# Fitting a minibinder to a DUF1840 protein

How can a small helical protein cover exposed hydrophobic side chains while accommodating the charges and backbone groups beside them? This site on a DUF1840 domain-containing protein from Pseudomonadota poses that problem, with nonpolar residues on its strands and charged ones on the neighboring helices.

Target sequence: MAIITFKSPAAGDVIMFGKVARVLLEVIGKDPDDARGIVTVAQLPDAIAALRRAASEDKARAEAPPGDADEDDDAPRGMEGPVALWQRAAPLIELMQYALAEEQPVIWE

Starting 74-residue minibinder: SDYDKLSAQQKEQLKSVLRTLANMLPDIESAEDAYEAKDAVFESFPMSPMFLKVLKENPEFQRLMELKEEHENQ

This is the structural model for those sequences.
Amino acid sequence: MAIITFKSPAAGDVIMFGKVARVLLEVIGKDPDDARGIVTVAQLPDAIAALRRAASEDKARAEAPPGDADEDDDAPRGMEGPVALWQRAAPLIELMQYALAEEQPVIWE
Amino acid sequence: SDYDKLSAQQKEQLKSVLRTLANMLPDIESAEDAYEAKDAVFESFPMSPMFLKVLKENPEFQRLMELKEEHENQ
Repeated sequence: MAIITFKSPAAGDVIMFGKVARVLLEVIGKDPDDARGIVTVAQLPDAIAALRRAASEDKARAEAPPGDADEDDDAPRGMEGPVALWQRAAPLIELMQYALAEEQPVIWE
Repeated sequence: SDYDKLSAQQKEQLKSVLRTLANMLPDIESAEDAYEAKDAVFESFPMSPMFLKVLKENPEFQRLMELKEEHENQ
């Protein structure tokens, strides 16, 4: 499961490595071990809100001054690496917003 | 420039390709990762000859191909 592609008839594909996709799937309440699945139209509003909140929290953490080393007791679901979670989540949020507007589901595989 | 020869739709597709590459490049750890990234991009975005010409001159795409070659030689 090296590549995961999020698809909807409403917009172009969003492609990411599986390790990134697992984090985002957990954020939206899906099983990160599912190689494929669906976010239904009914589920899209909550999924978008969850991704936006996780991205906002991660962005705030990434911009915080260094020196708050004792604050990891509320560690975010962010990913370690040069690209922060909020940057990686943005294309998926956009895809889901187009899908919601067109009343189409989002699948991954 | 060759970029200016792209249609408005092709320019939007290029933005999506470059965003995809920017998200994936930092996570490439092997030649296989680079092959998979390239193949996924080429499968997800229609590629005209002019679009490919512009893409191949892009530094992030060139970096992807460099990573692929570097890992193949290790």

All structures and effects here are computed, from predicted complexes assessed at their interface, and none is measured. Each mutant is made from the running best, initially the starting design, and compared with it.

## Arg19 to Ile and Ser44 to Asn

Changing binder Arg19 to Ile and Ser44 to Asn leaves the ranking about level. In helix 1, Ile19 still rests against target Pro91 but gives up the salt bridge to Glu94. In helix 2, Asn44 keeps contact with target Ile15 but loses the hydrogen bond to Asp13. These polar links seem dispensable here, though neither change is kept.

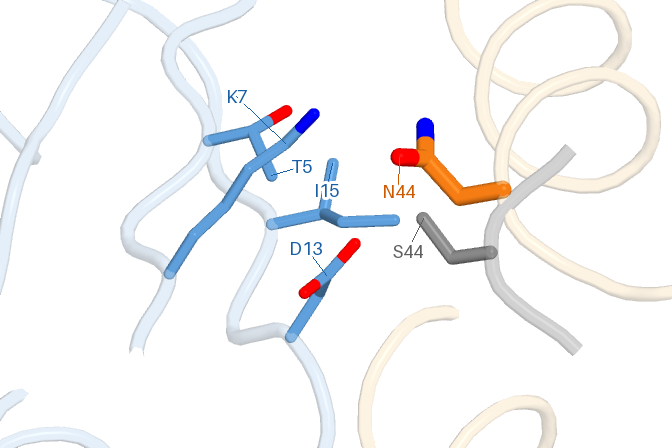
Binder Ser44 to Asn, with the old side chain gray, the new one orange, and target Thr5, Lys7, Asp13 and Ile15 blue. Throughout, dashed lines are the polar contacts of just the one model drawn; some don't hold up in repeat predictions, and the text doesn't count them.

## Asn23 to Tyr and Ala40 to Met

Together, binder Asn23 to Tyr and Ala40 to Met are computed to be unfavorable. Asn23 in helix 1 only grazes the target around Arg88, while Ala40 in helix 2 sits against target Ile3 and Ile15. The mutant cannot be placed reliably, so crowding by either larger side chain is only a possibility.

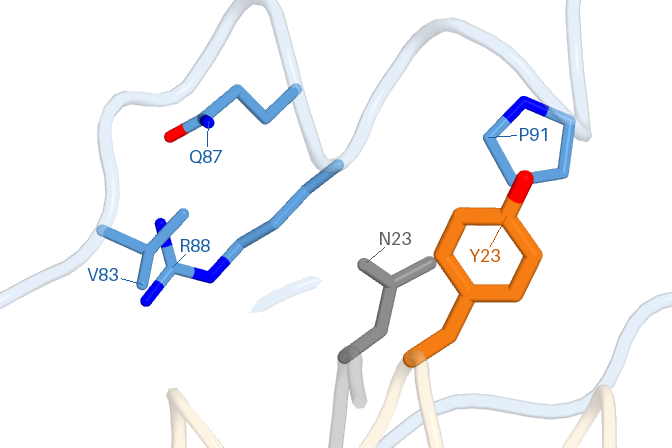
Binder Asn23 to Tyr, with target Val83, Gln87, Arg88 and Pro91.

## Asp27 to Gln and Glu29 to Trp

The mutant carrying Asp27 to Gln and Glu29 to Trp ranks lower. Binder Asp27, at the end of helix 1, lies against target Phe17 and Lys19 and forms a salt bridge with Arg88. Binder Glu29, in the following loop, pairs with target Lys19. Removing both acids plausibly spoils the match to this basic patch, although the mutant's position is uncertain.

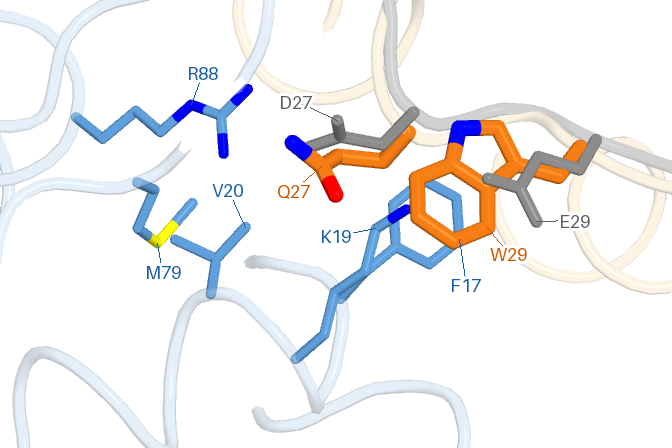
Binder Asp27 to Gln and Glu29 to Trp, overlaid on the earlier pose, with target Phe17, Lys19 and Arg88.

## Ala22 to Trp and Asp27 to Thr

Changing binder Ala22 to Trp and Asp27 to Thr is predicted to diminish binding. Ala22 in helix 1 originally just brushes target Val83. Tryptophan adds considerable bulk there, and neutral threonine cannot reproduce the salt bridge to target Arg88. Without a dependable model of the complex, either could be responsible.

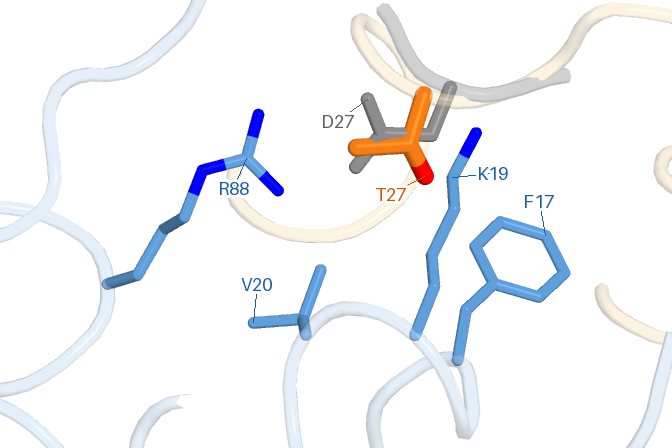
Binder Asp27 to Thr, with target Phe17, Lys19, Val20 and Arg88.

## Arg19 to Phe and Asp27 to Gln

A predicted loss follows binder Arg19 to Phe and Asp27 to Gln. The charges that paired with target Glu94 and Arg88 both disappear, and no clear binding arrangement emerges. Since the first mutant tolerates losing the Glu94 bridge, suspicion leans toward binder position 27.

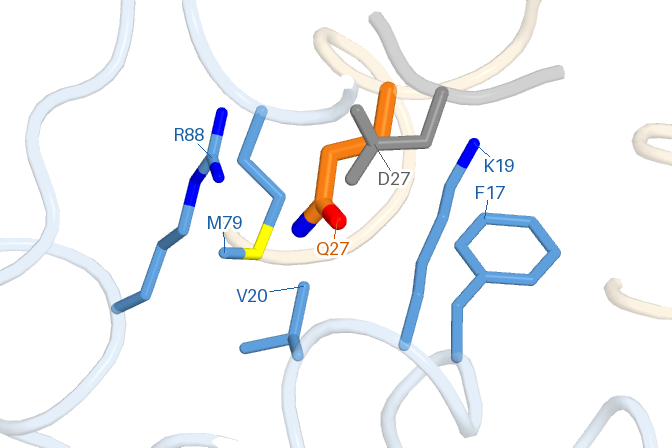
Binder Asp27 to Gln, with target Phe17, Lys19, Val20, Met79 and Arg88.

## Asp27 to Asn and Ala40 to Pro

Binder Asp27 to Asn with Ala40 to Pro is predicted to destabilize the complex. Asparagine preserves aspartate's shape but lacks its charge opposite target Arg88. Proline has no backbone amide hydrogen and may distort helix 2 where it meets target Ile3 and Ile15. The new contacts are unresolved, leaving both explanations open.

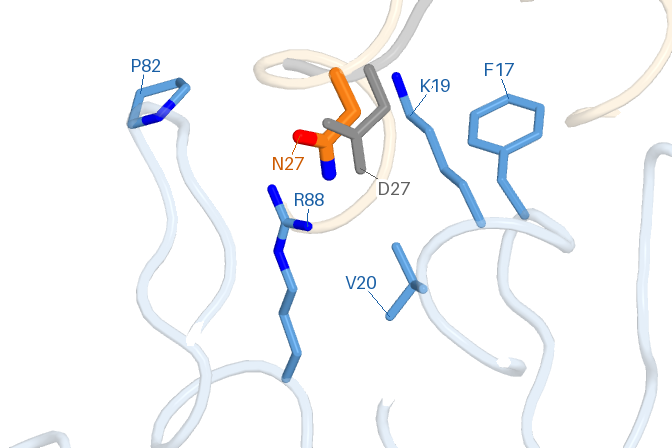
Binder Asp27 to Asn, overlaid on the earlier pose, with target Phe17, Lys19 and Arg88.

## Pro26 to Ala and Asp27 to Met

With Pro26 to Ala and Asp27 to Met, the binder ranks lower. It loses the ring that nestles against target Pro82 and Val83, along with the acid facing Arg88, and has no trustworthy placement. Every replacement of binder Asp27 has accompanied a predicted loss, suggesting that its charge matters, though it is never changed alone.

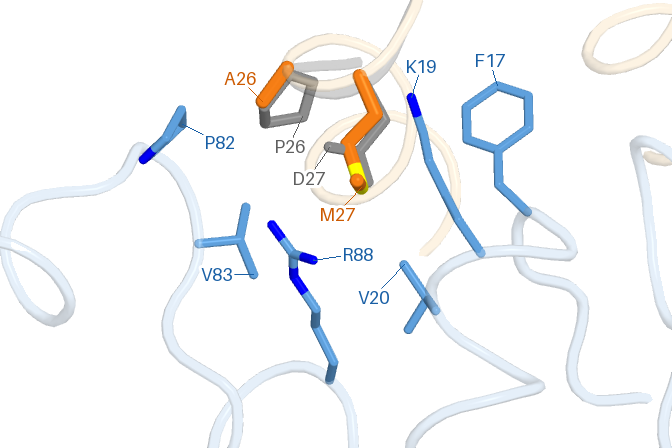
Binder Pro26 to Ala and Asp27 to Met, with target Phe17, Lys19, Pro82, Val83 and Arg88.

## Ser16 to Trp and Thr20 to Asn

Changing binder Ser16 to Trp and Thr20 to Asn brings a large predicted gain. Ser16 in helix 1 has no consistent partner, whereas Trp16 spreads across target Ala11, Gly12, Val14, Glu94, Leu95 and Tyr98. One turn along, Asn20 retains threonine's contact with target Ile15, reaches Val14 and hydrogen-bonds to the backbone of Asp13 and Ile15.

Both the added burial and the backbone pairing could contribute. Elsewhere, binder Phe45 gains contact with target Asp13, and binder Ser44 leaves target Ile15. This mutant becomes the running best.

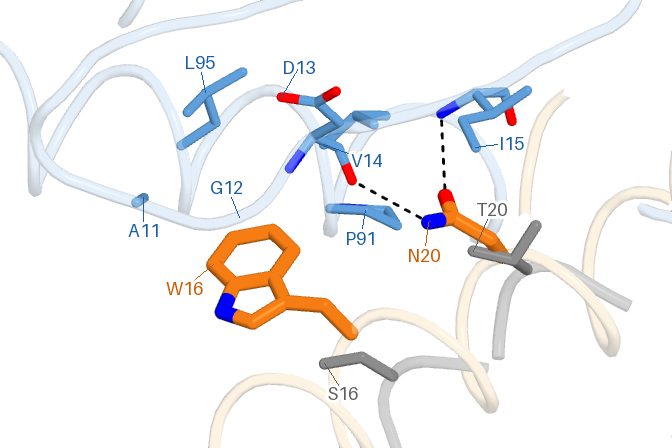
Binder Ser16 to Trp and Thr20 to Asn, with target Ala11 through Ile15, Pro91 and Leu95.

## Arg19 to Ile and Asn20 to Ser

Binder Arg19 to Ile and Asn20 to Ser are computed to be roughly neutral together. Ser20 preserves the hydrogen bonds to the target backbone but loses target Val14. Ile19 stays on target Pro91 and drops the bridge to Glu94. Binder Lys15 now pairs with target Glu94 and hydrogen-bonds to Tyr98, perhaps compensating. The running best is unchanged.

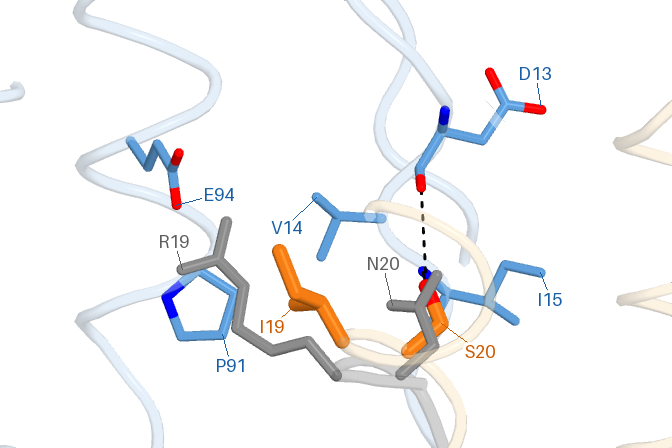
Binder Arg19 to Ile and Asn20 to Ser, with target Asp13, Val14, Ile15, Pro91 and Glu94.

## Trp16 to Leu and Arg19 to Tyr

The ranking hardly moves with binder Trp16 to Leu and Arg19 to Tyr. Leu16 merely skims target Gly12, while Tyr19 lies against target Pro91 and hydrogen-bonds to Glu94. Binder Val41 also settles against target Ile15. The contacts do not readily explain why losing tryptophan's broad footprint is tolerated. Neither change is carried forward.

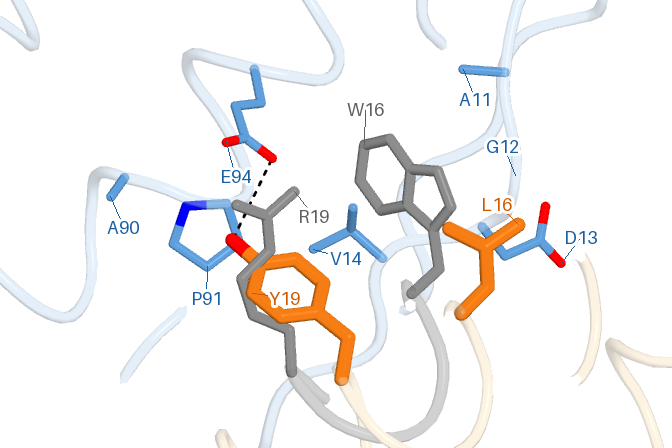
Binder Trp16 to Leu and Arg19 to Tyr, with target Ala11 through Val14, Pro91 and Glu94.

## Val41 to Ala and Phe45 to Leu

Changing binder Val41 to Ala and Phe45 to Leu is computed to be unfavorable. Position 41 in helix 2 has only marginal contact with target Ile15 either way. In the loop beyond, Leu45 loses phenylalanine's contact with target Asp13, and the hydrogen bond from binder Ser44 to that residue goes too. The aromatic ring may help support this edge of the interface.

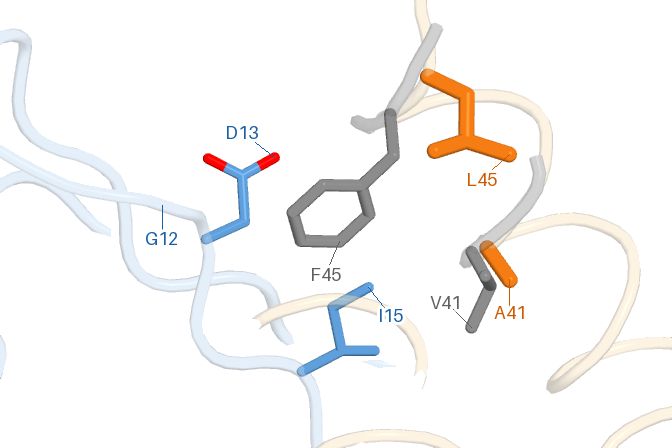
Binder Val41 to Ala and Phe45 to Leu, with target Gly12, Asp13 and Ile15.

## Met24 to Trp and Phe45 to Lys

Binder Met24 to Trp with Phe45 to Lys gives a large predicted loss. Flexible Met24 in helix 1 fits against target Ile15, Met16 and Phe17, where a rigid indole may lack room. Lys45 removes the ring beside target Asp13. The mutant's placement is too uncertain to test either explanation.

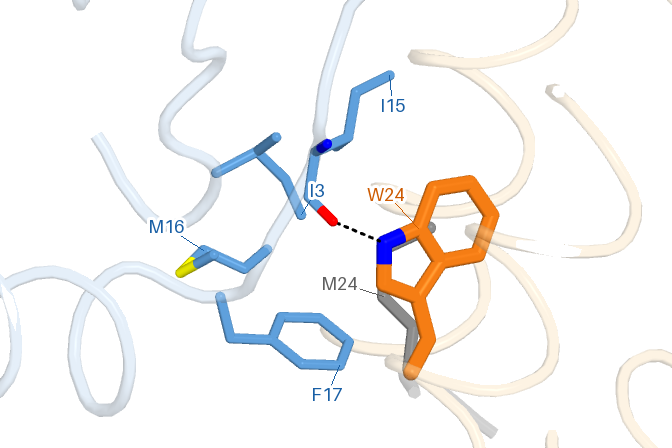
Binder Met24 to Trp, with target Ile3, Ile15, Met16 and Phe17.

## Asn23 to Phe and Ser44 to Lys

The mutant with Asn23 to Phe and Ser44 to Lys ranks far lower. Binder Phe23 gains firmer contact with target Pro91, but Lys44 loses serine's hydrogen bond to target Asp13 and finds no lasting partner, despite its complementary charge. Binder Trp16 also trades target Ala11, Val14 and Glu94 for Ile15 and the Asp13 backbone, suggesting a wider disturbance of the fit.

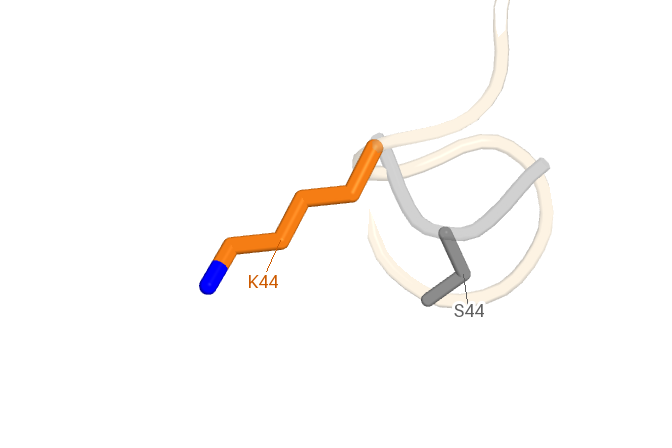
Binder Ser44 to Lys, with the old binder overlaid on the new pose and no target residue near enough to draw.

## Arg19 to Tyr and Ala40 to Val

Together, binder Arg19 to Tyr and Ala40 to Val are predicted to diminish binding. Tyr19 replaces the salt bridge to target Glu94 with a hydrogen bond, and binder Lys15 takes over the charge pairing. Val40 touches target Ile3 as well as Ile15. These contacts do not explain the loss. Tyr19 is tolerated alongside Leu16, so valine, whose branching suits helices poorly, is the likelier cause.

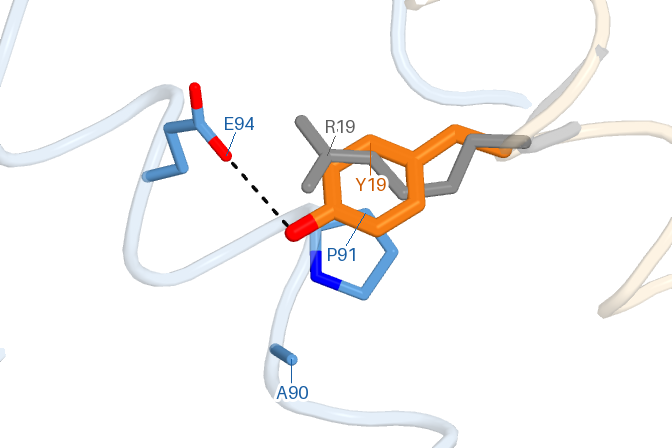
Binder Arg19 to Tyr, with target Ala90, Pro91 and Glu94.

## Gln13 to Asn and Lys15 to Arg

Changing binder Gln13 to Asn and Lys15 to Arg is predicted to boost binding. Both lie in helix 1, where position 13 makes no persistent target contact before or after. Lys15 scarcely reaches target Glu94, whereas Arg15 forms a salt bridge with it, and binder Val41 closes onto target Ile15. Arginine's longer reach and broad charged group offer a plausible explanation. Both changes enter the running best.

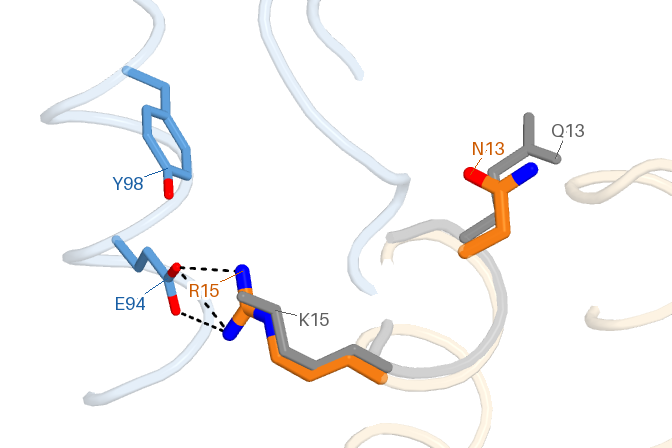
Binder Gln13 to Asn and Lys15 to Arg, with target Glu94 and Tyr98.

## Arg19 to Ile and Asn20 to Ser, alongside Arg15

In this background, binder Arg19 to Ile and Asn20 to Ser are predicted to stabilize the complex. Ile19 keeps target Pro91 while giving up Glu94. Ser20 hydrogen-bonds to the target backbone at Ile15 but not at Asp13, and binder Asn23 gains hydrogen bonds to target Arg88.

The same pair is neutral in the earlier background. With binder Arg15 already engaging target Glu94, a second arginine may be redundant. This mutant becomes the running best.

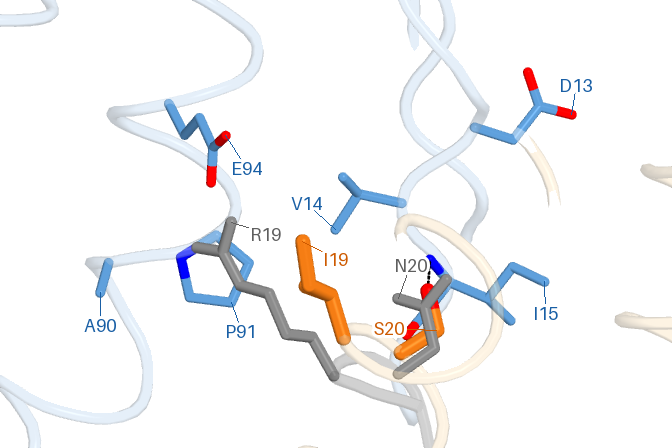
Binder Arg19 to Ile and Asn20 to Ser, with target Asp13 through Ile15, Ala90, Pro91 and Glu94.

## The resulting design

The best design overall combines Gln13 to Asn, Lys15 to Arg, Ser16 to Trp, Arg19 to Ile and Thr20 to Ser. It ranks far higher than the start, and its interface is predicted with confidence.

Final sequence: SDYDKLSAQQKENLRWVLISLANMLPDIESAEDAYEAKDAVFESFPMSPMFLKVLKENPEFQRLMELKEEHENQ

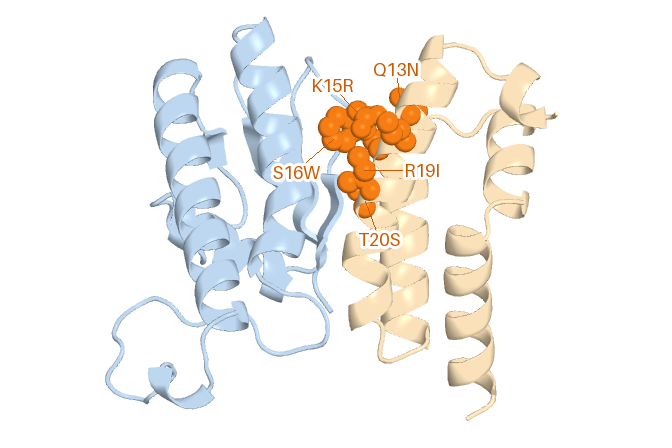
The whole final complex, with the target pale blue, the binder pale orange and side chains that differ from the start as orange spheres.

## What this target wants

The predictions favor a nonpolar center over target Ile3, Ile15 and Phe17, supplied by binder Met24, Ile28, Val41 and a small Ala40. Along helix 1, they favor a small polar residue at position 20 that hydrogen-bonds to the target backbone, together with tryptophan at 16, although leucine there ranks similarly when paired with Tyr19.

Around that center, the favored binder offers Arg15 to target Glu94, nonpolar Ile19 to target Pro91, and both Asn23 and acidic Asp27 to target Arg88. Binder Pro26 meets the target loop at Pro82 and Val83, while binder Ser44 and aromatic Phe45 cover target Asp13.

Because the changes come in pairs, the cautions remain inferences. The predictions favor binders that avoid neutralizing Asp27, placing bulky aromatics at 23 or 24, replacing Ala40 with larger residues or proline, putting lysine at 44, or removing the ring at 45.